# A nanobody against a bacterial rhodanese-related sulfurtransferase

The starting design is a 123-residue nanobody (VHH) that meets its target, a bacterial rhodanese-related sulfurtransferase, with both CDR loops and framework.

Target sequence: MLRERIKQMDLDFFAAGGPKIGLDAFLELWKKGEAILLDVRFEEEVELFKVGFGINIPLYKLPENLERLPKDKLIVTFCPEKVRATLAYSYLVSEGFENVKVLSASPSDIIAKVKPGFIKKLKEEKE

Starting nanobody: QVQLVESGGGLVQAGGSLRLSCTASGRTSGIYSEAWFRQAPGKERDRVSAIRWKDGSTWYHDSVKGRFTISRDNAKNTVYLQMNSLKPEDTAVYYCAALAYHPKYDGILKYYWGQGTQVTVSS

Predicted structure:
Amino acid sequence: MLRERIKQMDLDFFAAGGPKIGLDAFLELWKKGEAILLDVRFEEEVELFKVGFGINIPLYKLPENLERLPKDKLIVTFCPEKVRATLAYSYLVSEGFENVKVLSASPSDIIAKVKPGFIKKLKEEKE
Amino acid sequence: QVQLVESGGGLVQAGGSLRLSCTASGRTSGIYSEAWFRQAPGKERDRVSAIRWKDGSTWYHDSVKGRFTISRDNAKNTVYLQMNSLKPEDTAVYYCAALAYHPKYDGILKYYWGQGTQVTVSS
């Protein structure tokens, strides 16, 4: 699984964006119900600052909680500096998830995007 | 767009076999993998098997290993699921899915779905 996936990570793979997805692309897919955010931060971090857009499973708890992840959507892993998110990406690939990406946005990028105008548009689209 | 049409579902007794087919049409050049999912009443849709377009590598859910075989006919753009030794717990709507490159976002994959075919395994 992971061995075969790594052998496919050639120059063309990385030139097309590699394992990353940008915030605008993620938000578009999330609005359509095609993607969720997997926040792999500790619960203590989430208690101080909740990101939303999906589910929180701390990285070390991920092996025992894979059943909580949808199998028919894009899983976008997240943490502030990508280290834990990249490890989660690799682990999910090793477990057979085909459609996984790492969010290339920081917490500050998300905050800057989720403003009243964005929220109002979401409410209009849901109604 | 990728369009998917499934066939081959039906009613079968436990221990029996069925072969599902899924033919892809439209923009098939961007397909990364094809898969069979199934959904039983009251359950979430779950992946049963997958086959990668580029190298033909396969994946099976543990519940079907040794009983189900996924294969692909490249000339017909058709994926098959041979289901042997069927059990009542295999009863579900089976969906063909294609994981294909998104037309707008480079390097991003999106699922395209067939309408599903019912498989019922009686005891």
């Amino acid at each position: 699984m992971l061995r075969e996936r790594i052998k496919q990570m050639d120059l063309d793979f990385f030139a097309a964006g590699g394992p990353k997805i940008g915030l605008d692309a993620f938000l578009e897919l999330w609005k359509k119900g095609e993607a969720i955010l997997l926040d792999v931060r500790f619960e203590e971090e989430v208690e101080l600052f909740k990101v939303g857009f999906g589910i929180n499973i701390p990285l070390y708890k991920l092996p025992e909680n894979l059943e909580r992840l949808p199998k028919d959507k894009l899983i976008v892993t997240f943490c502030p500096e990508k280290v834990r998110a990249t490890l989660a990406y690799s682990y999910l690939v090793s477990e057979g998830f085909e459609n996984v990406k790492v969010l290339s946005a920081s917490p500050s990028d998300i905050i800057a995007k989720v403003k009243p105008g964005f929220i109002k548009k979401l409410k209009e689209e849901k109604e | 767009q990728v369009q998917l049409v499934e066939s081959g579902g039906g009613l079968v007794q436990a221990g029996g076999s069925l072969r599902l087919s899924c033919t892809a049409s439209g923009r098939t050049s961007g397909i990364y993998s094809e898969a069979w999912f199934r959904q039983a009443p009251g359950k979430e849709r779950d992946r049963v098997s997958a086959i990668r377009w580029k190298d033909g590598s396969t994946w099976y859910h543990d519940s079907v290993k040794g009983r189900f075989t996924i294969s692909r006919d490249n000339a017909k753009n058709t994926v098959y699921l041979q289901m042997n030794s069927l059990k009542p717990e295999d009863t579900a709507v089976y969906y063909c899915a294609a994981l294909a490159y998104h037309p707008k976002y480079d390097g991003i994959l999106k699922y395209y779905w067939g309408q599903g075919t019912q498989v019922t395994v009686s005891s």

Numbering runs sequentially along each chain, not by an antibody scheme. In CDR3, Lys104 and Tyr105 face a target helix carrying Ala25 and Glu28, while Gly107 and Ile108 meet the target's Lys101. The same loop places Leu99 against target Glu98 and Asn99, and pairs Lys110 with target Glu34.

The binder's Phe37, Arg45, Tyr111 and Trp113 gather around target Asp72. Its Ser33 and Arg47 engage target Glu98, and its Trp59 rests on target Met1.

All structures here are computed, and every verdict on binding comes from assessing those models, not from measurement. Mutations are always in the binder, and each variant is built on and compared with the best design so far, called the reference.

## CDR contacts around target Glu98 and Ala16

What happens with Ser33Lys in CDR1 and Leu109Ser in CDR3?

Prediction: The pair strongly destabilizes the complex. Ser33 hydrogen-bonds to target Glu98 in the reference, and Leu109 only grazes target Glu98 and Asn99. Lysine might seem a natural partner for glutamate, but the variant has no reliable modelled placement, and neither mutation can be blamed alone.

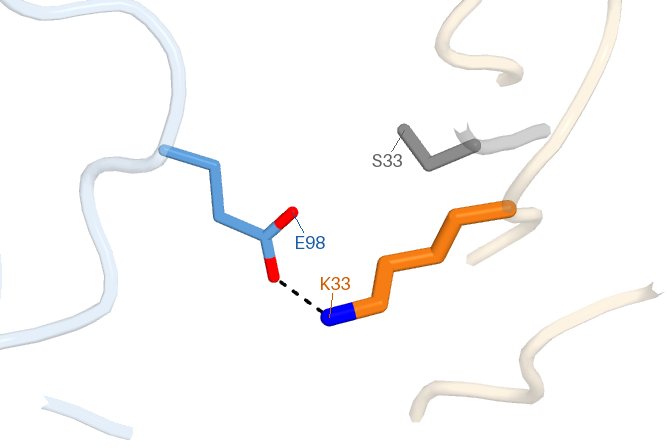
Ser33Lys beside target Glu98, with the old side chain gray, the new one orange and target residues blue. In every panel, a dashed line is a polar contact in that particular model; some don't hold up in repeat predictions, and the text doesn't count them.

How do Tyr32Arg in CDR1 and Gly107Phe in CDR3 fare together?

Prediction: Predicted affinity decreases sharply. Tyr32 lightly touches target Arg5, Gln8 and Glu98, whereas arginine finds no stable partner. Phe107 keeps the backbone hydrogen bond to target Lys101 and reaches target Ala16, but binder Ile108 loses its packing on Lys101. The added side chain may disturb the loop.

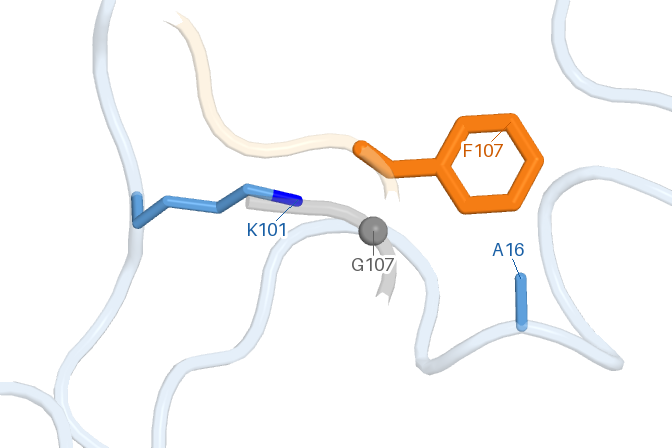
Gly107Phe with target Ala16 and Lys101.

What does Arg52Tyr do in CDR2?

Prediction: It is expected to hurt badly. Arg52 only brushes target Gln8, while tyrosine packs against target Met1 and Glu98 and hydrogen-bonds to the latter. Binder Arg47 and Tyr111 also gain contacts with Glu98. These additions do not explain the loss, and they show that a busier interface need not be a better one.

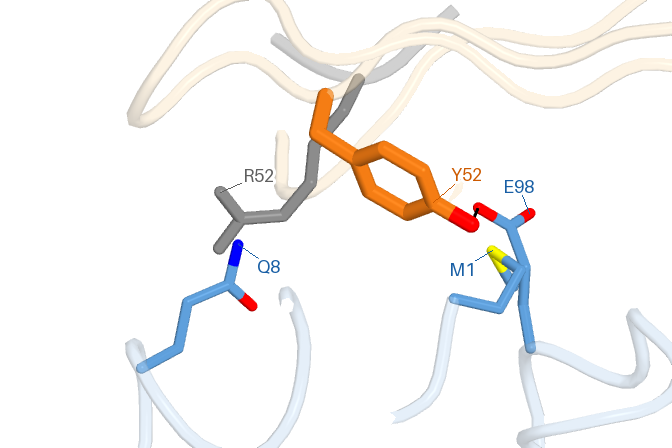
Arg52Tyr with target Met1, Gln8 and Glu98.

What follows from Asp106Tyr and Tyr111Phe, both in CDR3?

Prediction: A large drop in predicted affinity. Tyr106 packs on target Ala16, which aspartate hardly reaches, and Phe111 still lies against target Asp72. Either the added bulk or the missing hydroxyl could matter, but the contacts do not settle it.

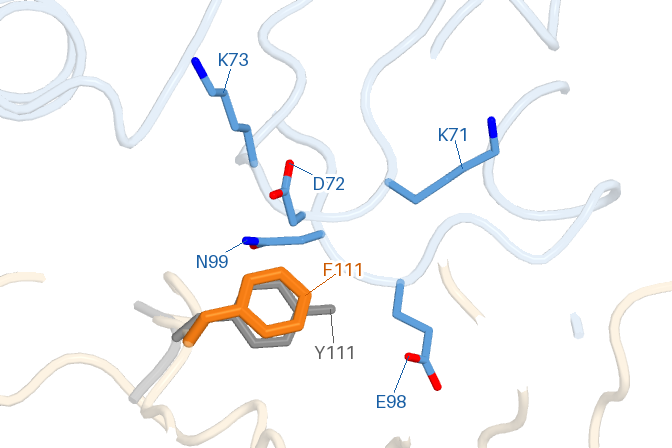
Tyr111Phe with target Lys71, Asp72, Lys73, Glu98 and Asn99.

What about Asp106Leu alone?

Prediction: This mutation is predicted to stabilize the complex. Leucine turns a glancing contact with the target's helical Ala16 into real packing. Alanine's methyl group offers nothing to a carboxylate, so a moderately sized nonpolar neighbor probably suits it better. The variant becomes the reference.

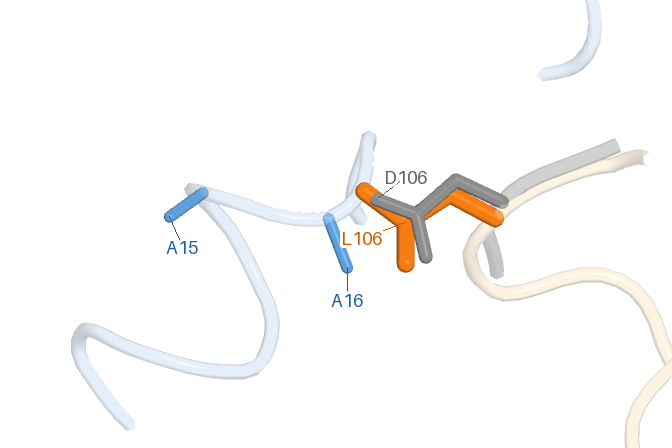
Asp106Leu with target Ala15 and Ala16.

## CDR3 and the target's charged loops

How does the design respond to Ser33Lys, Leu106Asp and Lys110Arg?

Prediction: The combination is expected to hurt greatly. Lys33 forms a salt bridge with target Glu98, and Arg110 keeps the bridge to target Glu34 while adding packing. However, Asp106 gives up target Ala16, and the framework loses both the Arg45 bridge to target Asp72 and the Phe37 contact with target Lys71. Undoing the leucine plausibly accounts for part of the cost.

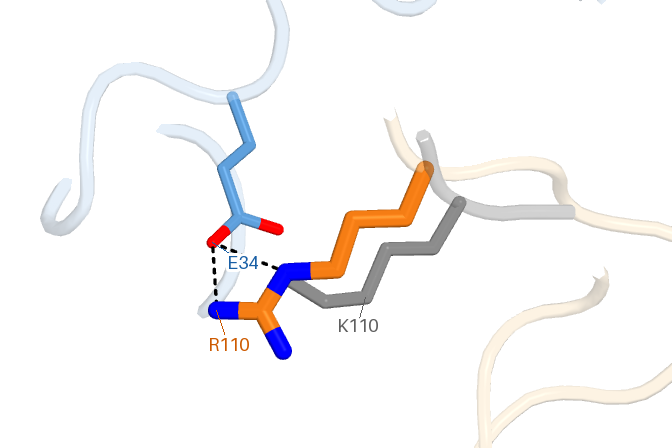
Lys110Arg with target Glu34.

What is the effect of Tyr111Gly?

Prediction: The modelled complex is greatly destabilized. The ring's packing on target Asp72 gives way to a hydrogen bond between backbones, and the binder shifts. Its Phe37 leaves Asp72, and its Tyr32 and Arg52 engage target Glu98 in place of Ser33. The tyrosine appears to help hold the whole binder in position.

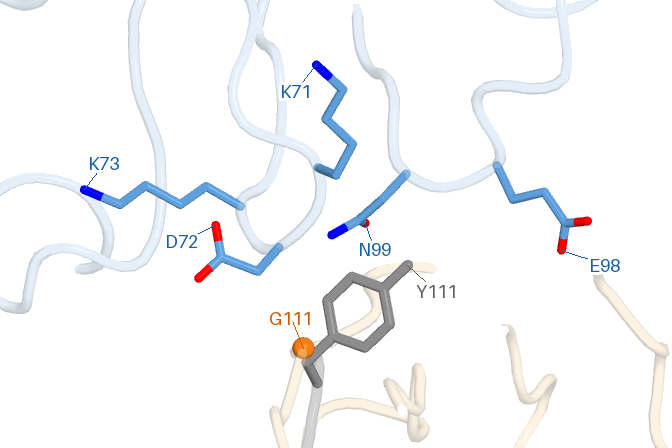
Tyr111Gly with target Lys71, Asp72, Lys73, Glu98 and Asn99.

What comes of combining Tyr32Asp, Ile108Asn and Leu109Val?

Prediction: Predicted affinity falls steeply. In the reference, Tyr32 hydrogen-bonds to target Gln8, Ile108 packs against target Ile21 and Lys101, and Leu109 makes only marginal contact. The variant cannot be placed with confidence. Putting a polar amide at a nonpolar contact is one possible cause among these changes.

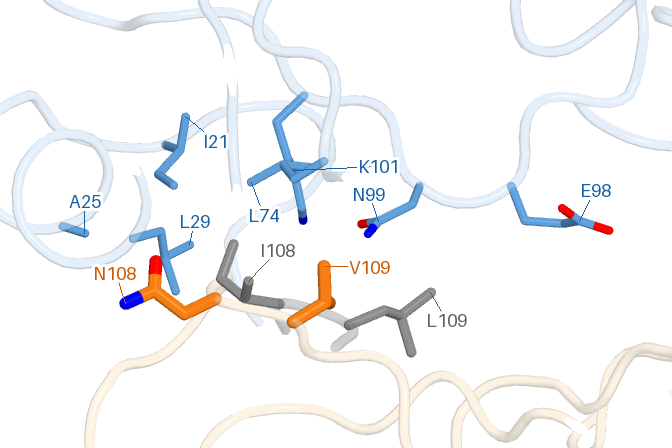
Ile108Asn and Leu109Val with target Ile21, Ala25, Leu29, Leu74, Glu98, Asn99 and Lys101.

How does Gly107Lys fare by itself?

Prediction: It is predicted to destabilize the complex severely. The backbone bond to target Lys101 survives and the new side chain reaches target Ala16, but binder Tyr32 loses its bond to target Gln8. As with phenylalanine here, extra contact brings no evident reward. The loop may depend on glycine's small size or backbone freedom.

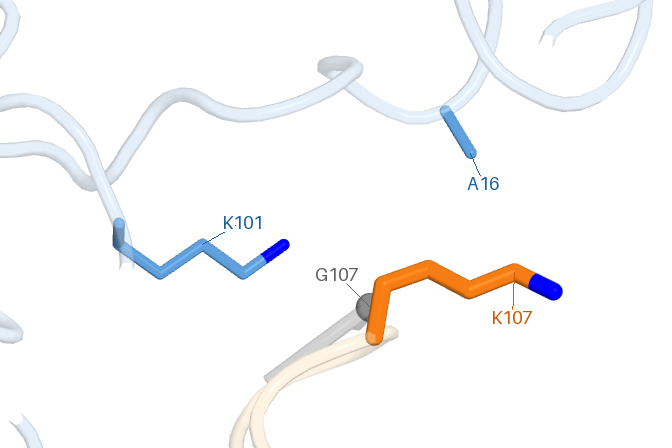
Gly107Lys with target Ala16 and Lys101.

What do Tyr32Arg, Leu99Gln and Tyr111Pro do together?

Prediction: They are expected to hurt a great deal. The replaced residues contact target Gln8, the Glu98–Asn99 segment and Asp72, respectively, and the variant finds no dependable pose. Losing the ring at 111 is already costly alone, so this says little about the other two mutations.

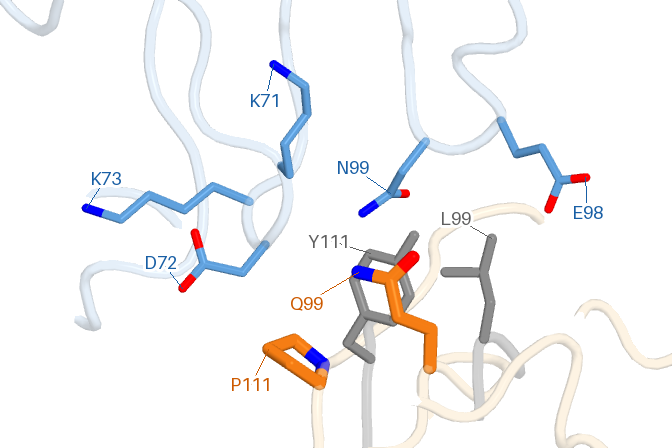
Tyr111Pro and Leu99Gln with target Lys71, Asp72, Lys73, Glu98 and Asn99.

## The target's N-terminus and neighboring helices

What happens with Ala50Phe and Arg52Pro in CDR2, plus Tyr105Phe in CDR3?

Prediction: Predicted affinity increases. Where alanine scarcely reaches target Glu98, Phe50 packs against target Met1, Gly96 and Glu98. Pro52 has no steady contact, but the arginine offered little. Phe105 loses the hydrogen bond to target Glu28, keeps packing on Ala25 and Glu28, and adds Leu29 on the same helix.

Binder Arg47 trades its bridge to target Glu98 for packing on target Lys71, and binder Tyr32 gains a bond to target Arg5. Broader nonpolar contact may outweigh the lost polar pairings, though no single mutation can take the credit. All three enter the reference.

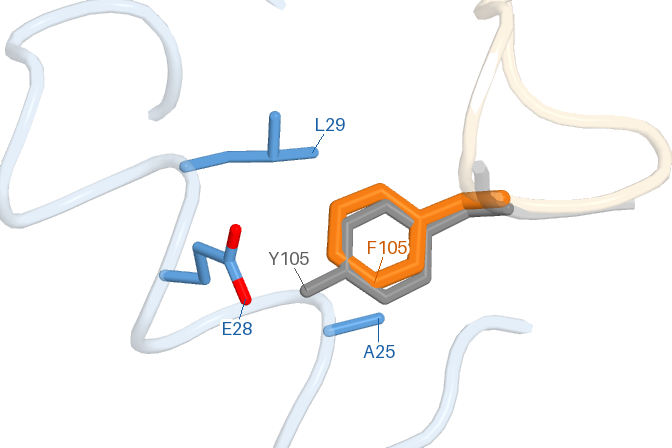
Tyr105Phe with target Ala25, Glu28 and Leu29.

How do Tyr32Phe, Ser33Thr and Leu106His compare?

Prediction: The set is expected to hurt. Without its hydroxyl, Phe32 loses the hydrogen bonds to target Arg5 and Gln8. Thr33 preserves the bond to target Glu98 and adds packing, while His106 still meets target Ala16. The lost bonds are the most visible cost, although histidine's greater polarity could contribute.

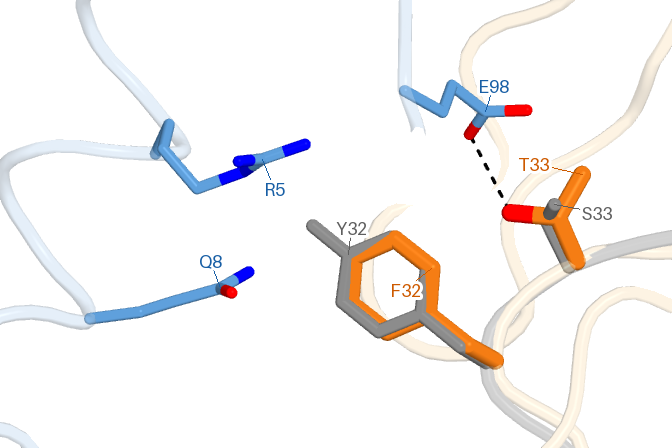
Tyr32Phe and Ser33Thr with target Arg5, Gln8 and Glu98.

What results from Asp55Tyr in CDR2 with Gly107Val?

Prediction: The complex is predicted to be far less stable. Asp55 just skims target Glu4, whereas Tyr55 packs on target Gln8, and binder Tyr32 stops doing so. Val107 keeps its backbone bond and contacts target Ala16, but binder Leu106 loses Ala16 and binder Ile108 loses target Lys101. The newcomers seem to displace existing contacts.

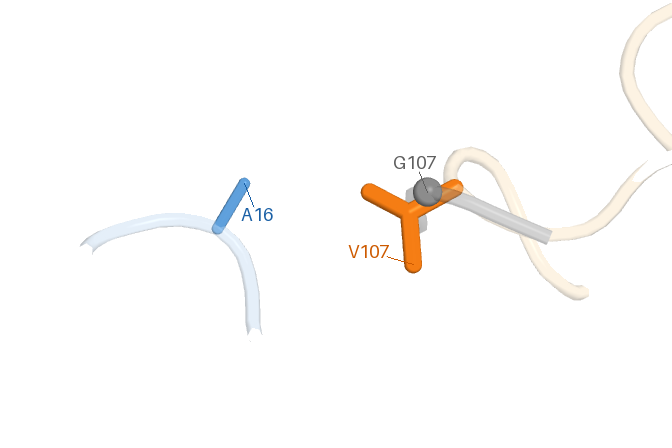
Gly107Val with target Ala16.

What about Glu34Met in the binder's CDR1, together with Lys110Arg?

Prediction: The pair is expected to help. Binder position 34 has no steady target contact before or after, and Arg110 retains the salt bridge to the target's own Glu34. The contacts leave the gain unexplained, though removing a negative charge might ease approach to an acidic patch. Both mutations are carried forward.

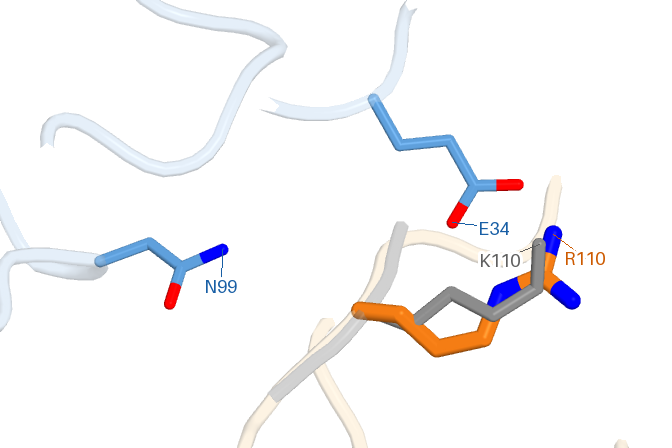
Lys110Arg with target Glu34 and Asn99.

## CDR3 at the Glu28 helix, and the edge of CDR2

How does CDR3 respond to Lys104Gln, Gly107Trp and Arg110Ile?

Prediction: Predicted affinity decreases. Gln104 gives up the salt bridge to target Glu28, and Ile110 the one to target Glu34. Trp107 keeps the backbone bond and packs on target Phe13 and Ala16, while binder Phe50 loses target Gly96. The cost cannot be divided among the mutations, but it is milder than in other variants at 107, so bulk alone seems an incomplete explanation there.

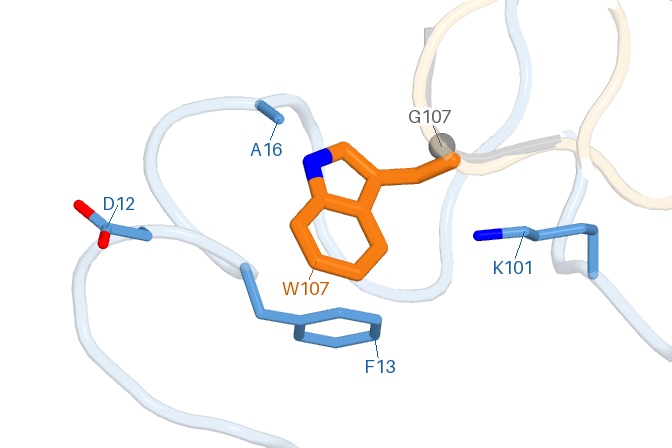
Gly107Trp with target Asp12, Phe13, Ala16 and Lys101.

What does Phe105Gly do?

Prediction: It destabilizes the modelled complex. Packing against target Ala25, Glu28 and Leu29 disappears. Binder Lys104, Leu106 and Ile108 also lose contacts, and binder Arg110 comes close to the like-charged target Lys32. The ring probably both covers the helix and braces the loop.

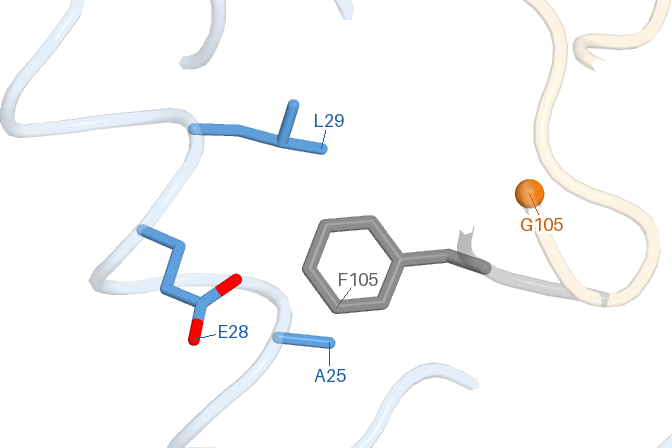
Phe105Gly with target Ala25, Glu28 and Leu29.

And Lys104Gln alone?

Prediction: Predicted affinity is essentially unchanged. Glutamine loses both the packing and the salt bridge with target Glu28, so that pairing appears dispensable, perhaps because water competes for it. The earlier loss involving this mutation more likely reflects the changes at 107 or 110. The reference keeps lysine.

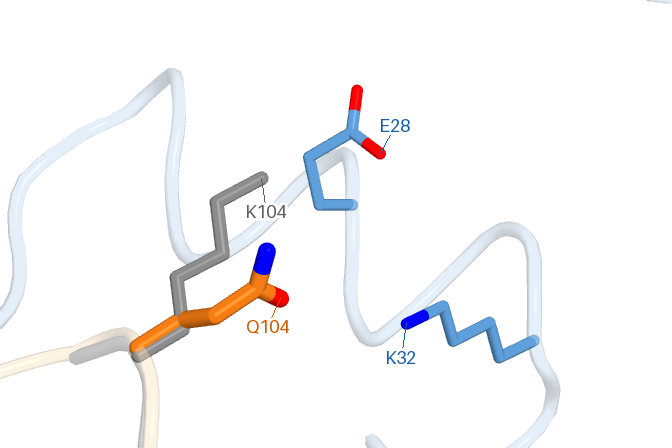
Lys104Gln with target Glu28 and Lys32.

What is the effect of Thr58Val in CDR2?

Prediction: It is expected to make no real difference. Threonine and valine are similar in shape, and either only grazes target Met1, so the hydroxyl seems to matter little. The reference stays as it is.

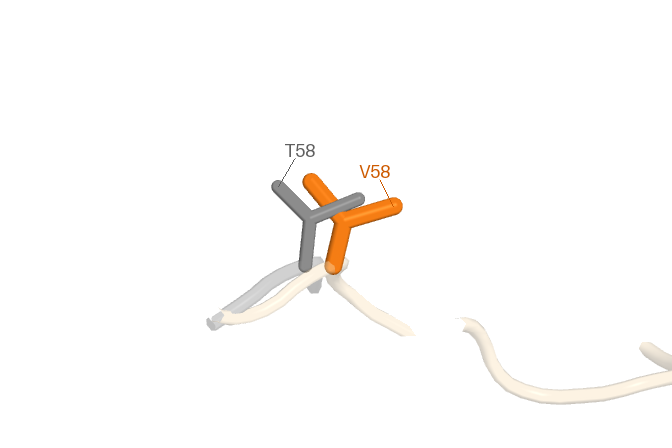
Thr58Val, with no target residue near enough to be drawn.

## What this target wants from a binder

The best design carries Glu34Met, Ala50Phe, Arg52Pro, Tyr105Phe, Asp106Leu and Lys110Arg. Its interface is modelled with confidence, and its predicted binding is far better than that of the starting design.

Final nanobody: QVQLVESGGGLVQAGGSLRLSCTASGRTSGIYSMAWFRQAPGKERDRVSFIPWKDGSTWYHDSVKGRFTISRDNAKNTVYLQMNSLKPEDTAVYYCAALAYHPKFLGILRYYWGQGTQVTVSS

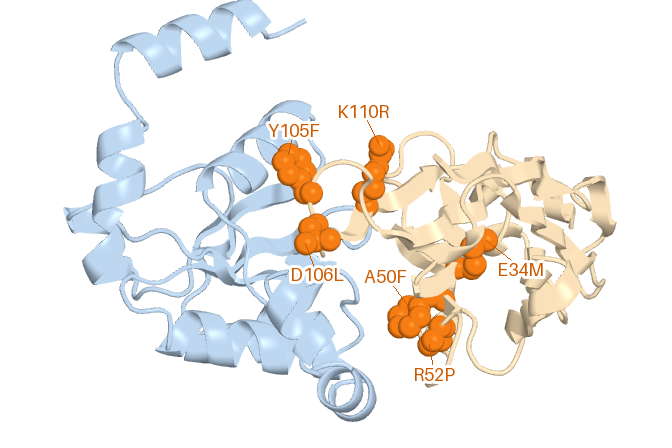
The whole final complex, with the target pale blue, the binder pale orange and side chains that differ from the start as orange spheres.

The predictions favor a CDR3 with an aromatic ring at 105 over target Ala25, Glu28 and Leu29, leucine at 106 against target Ala16, glycine at 107, and tyrosine at 111 against target Asp72. Each has support from a single mutation. Combined changes suggest, less firmly, keeping nonpolar residues at 99 and 108 and a positive charge at 110 facing target Glu34.

Outside CDR3, the favored design has a hydrogen-bonding tyrosine at 32 for target Arg5 and Gln8, a small hydroxyl side chain at 33 for target Glu98, and phenylalanine at 50 against target Met1, Gly96 and Glu98. Binder Met34 and Pro52 accompany predicted gains without steady target contact. Binder Phe37, Arg45, Arg47, Trp59 and Trp113 stay in the interface, though none is varied. Glutamine at 104 and valine at 58 are tolerated.

The predictions argue against side chains at 107, tyrosine at 52, aspartate at 106, removing the ring at 105 or 111, and, more tentatively, lysine at 33. A new contact or salt bridge is not enough by itself, and the favored changes leave the binder's hold on target Asp72 and Lys101 intact.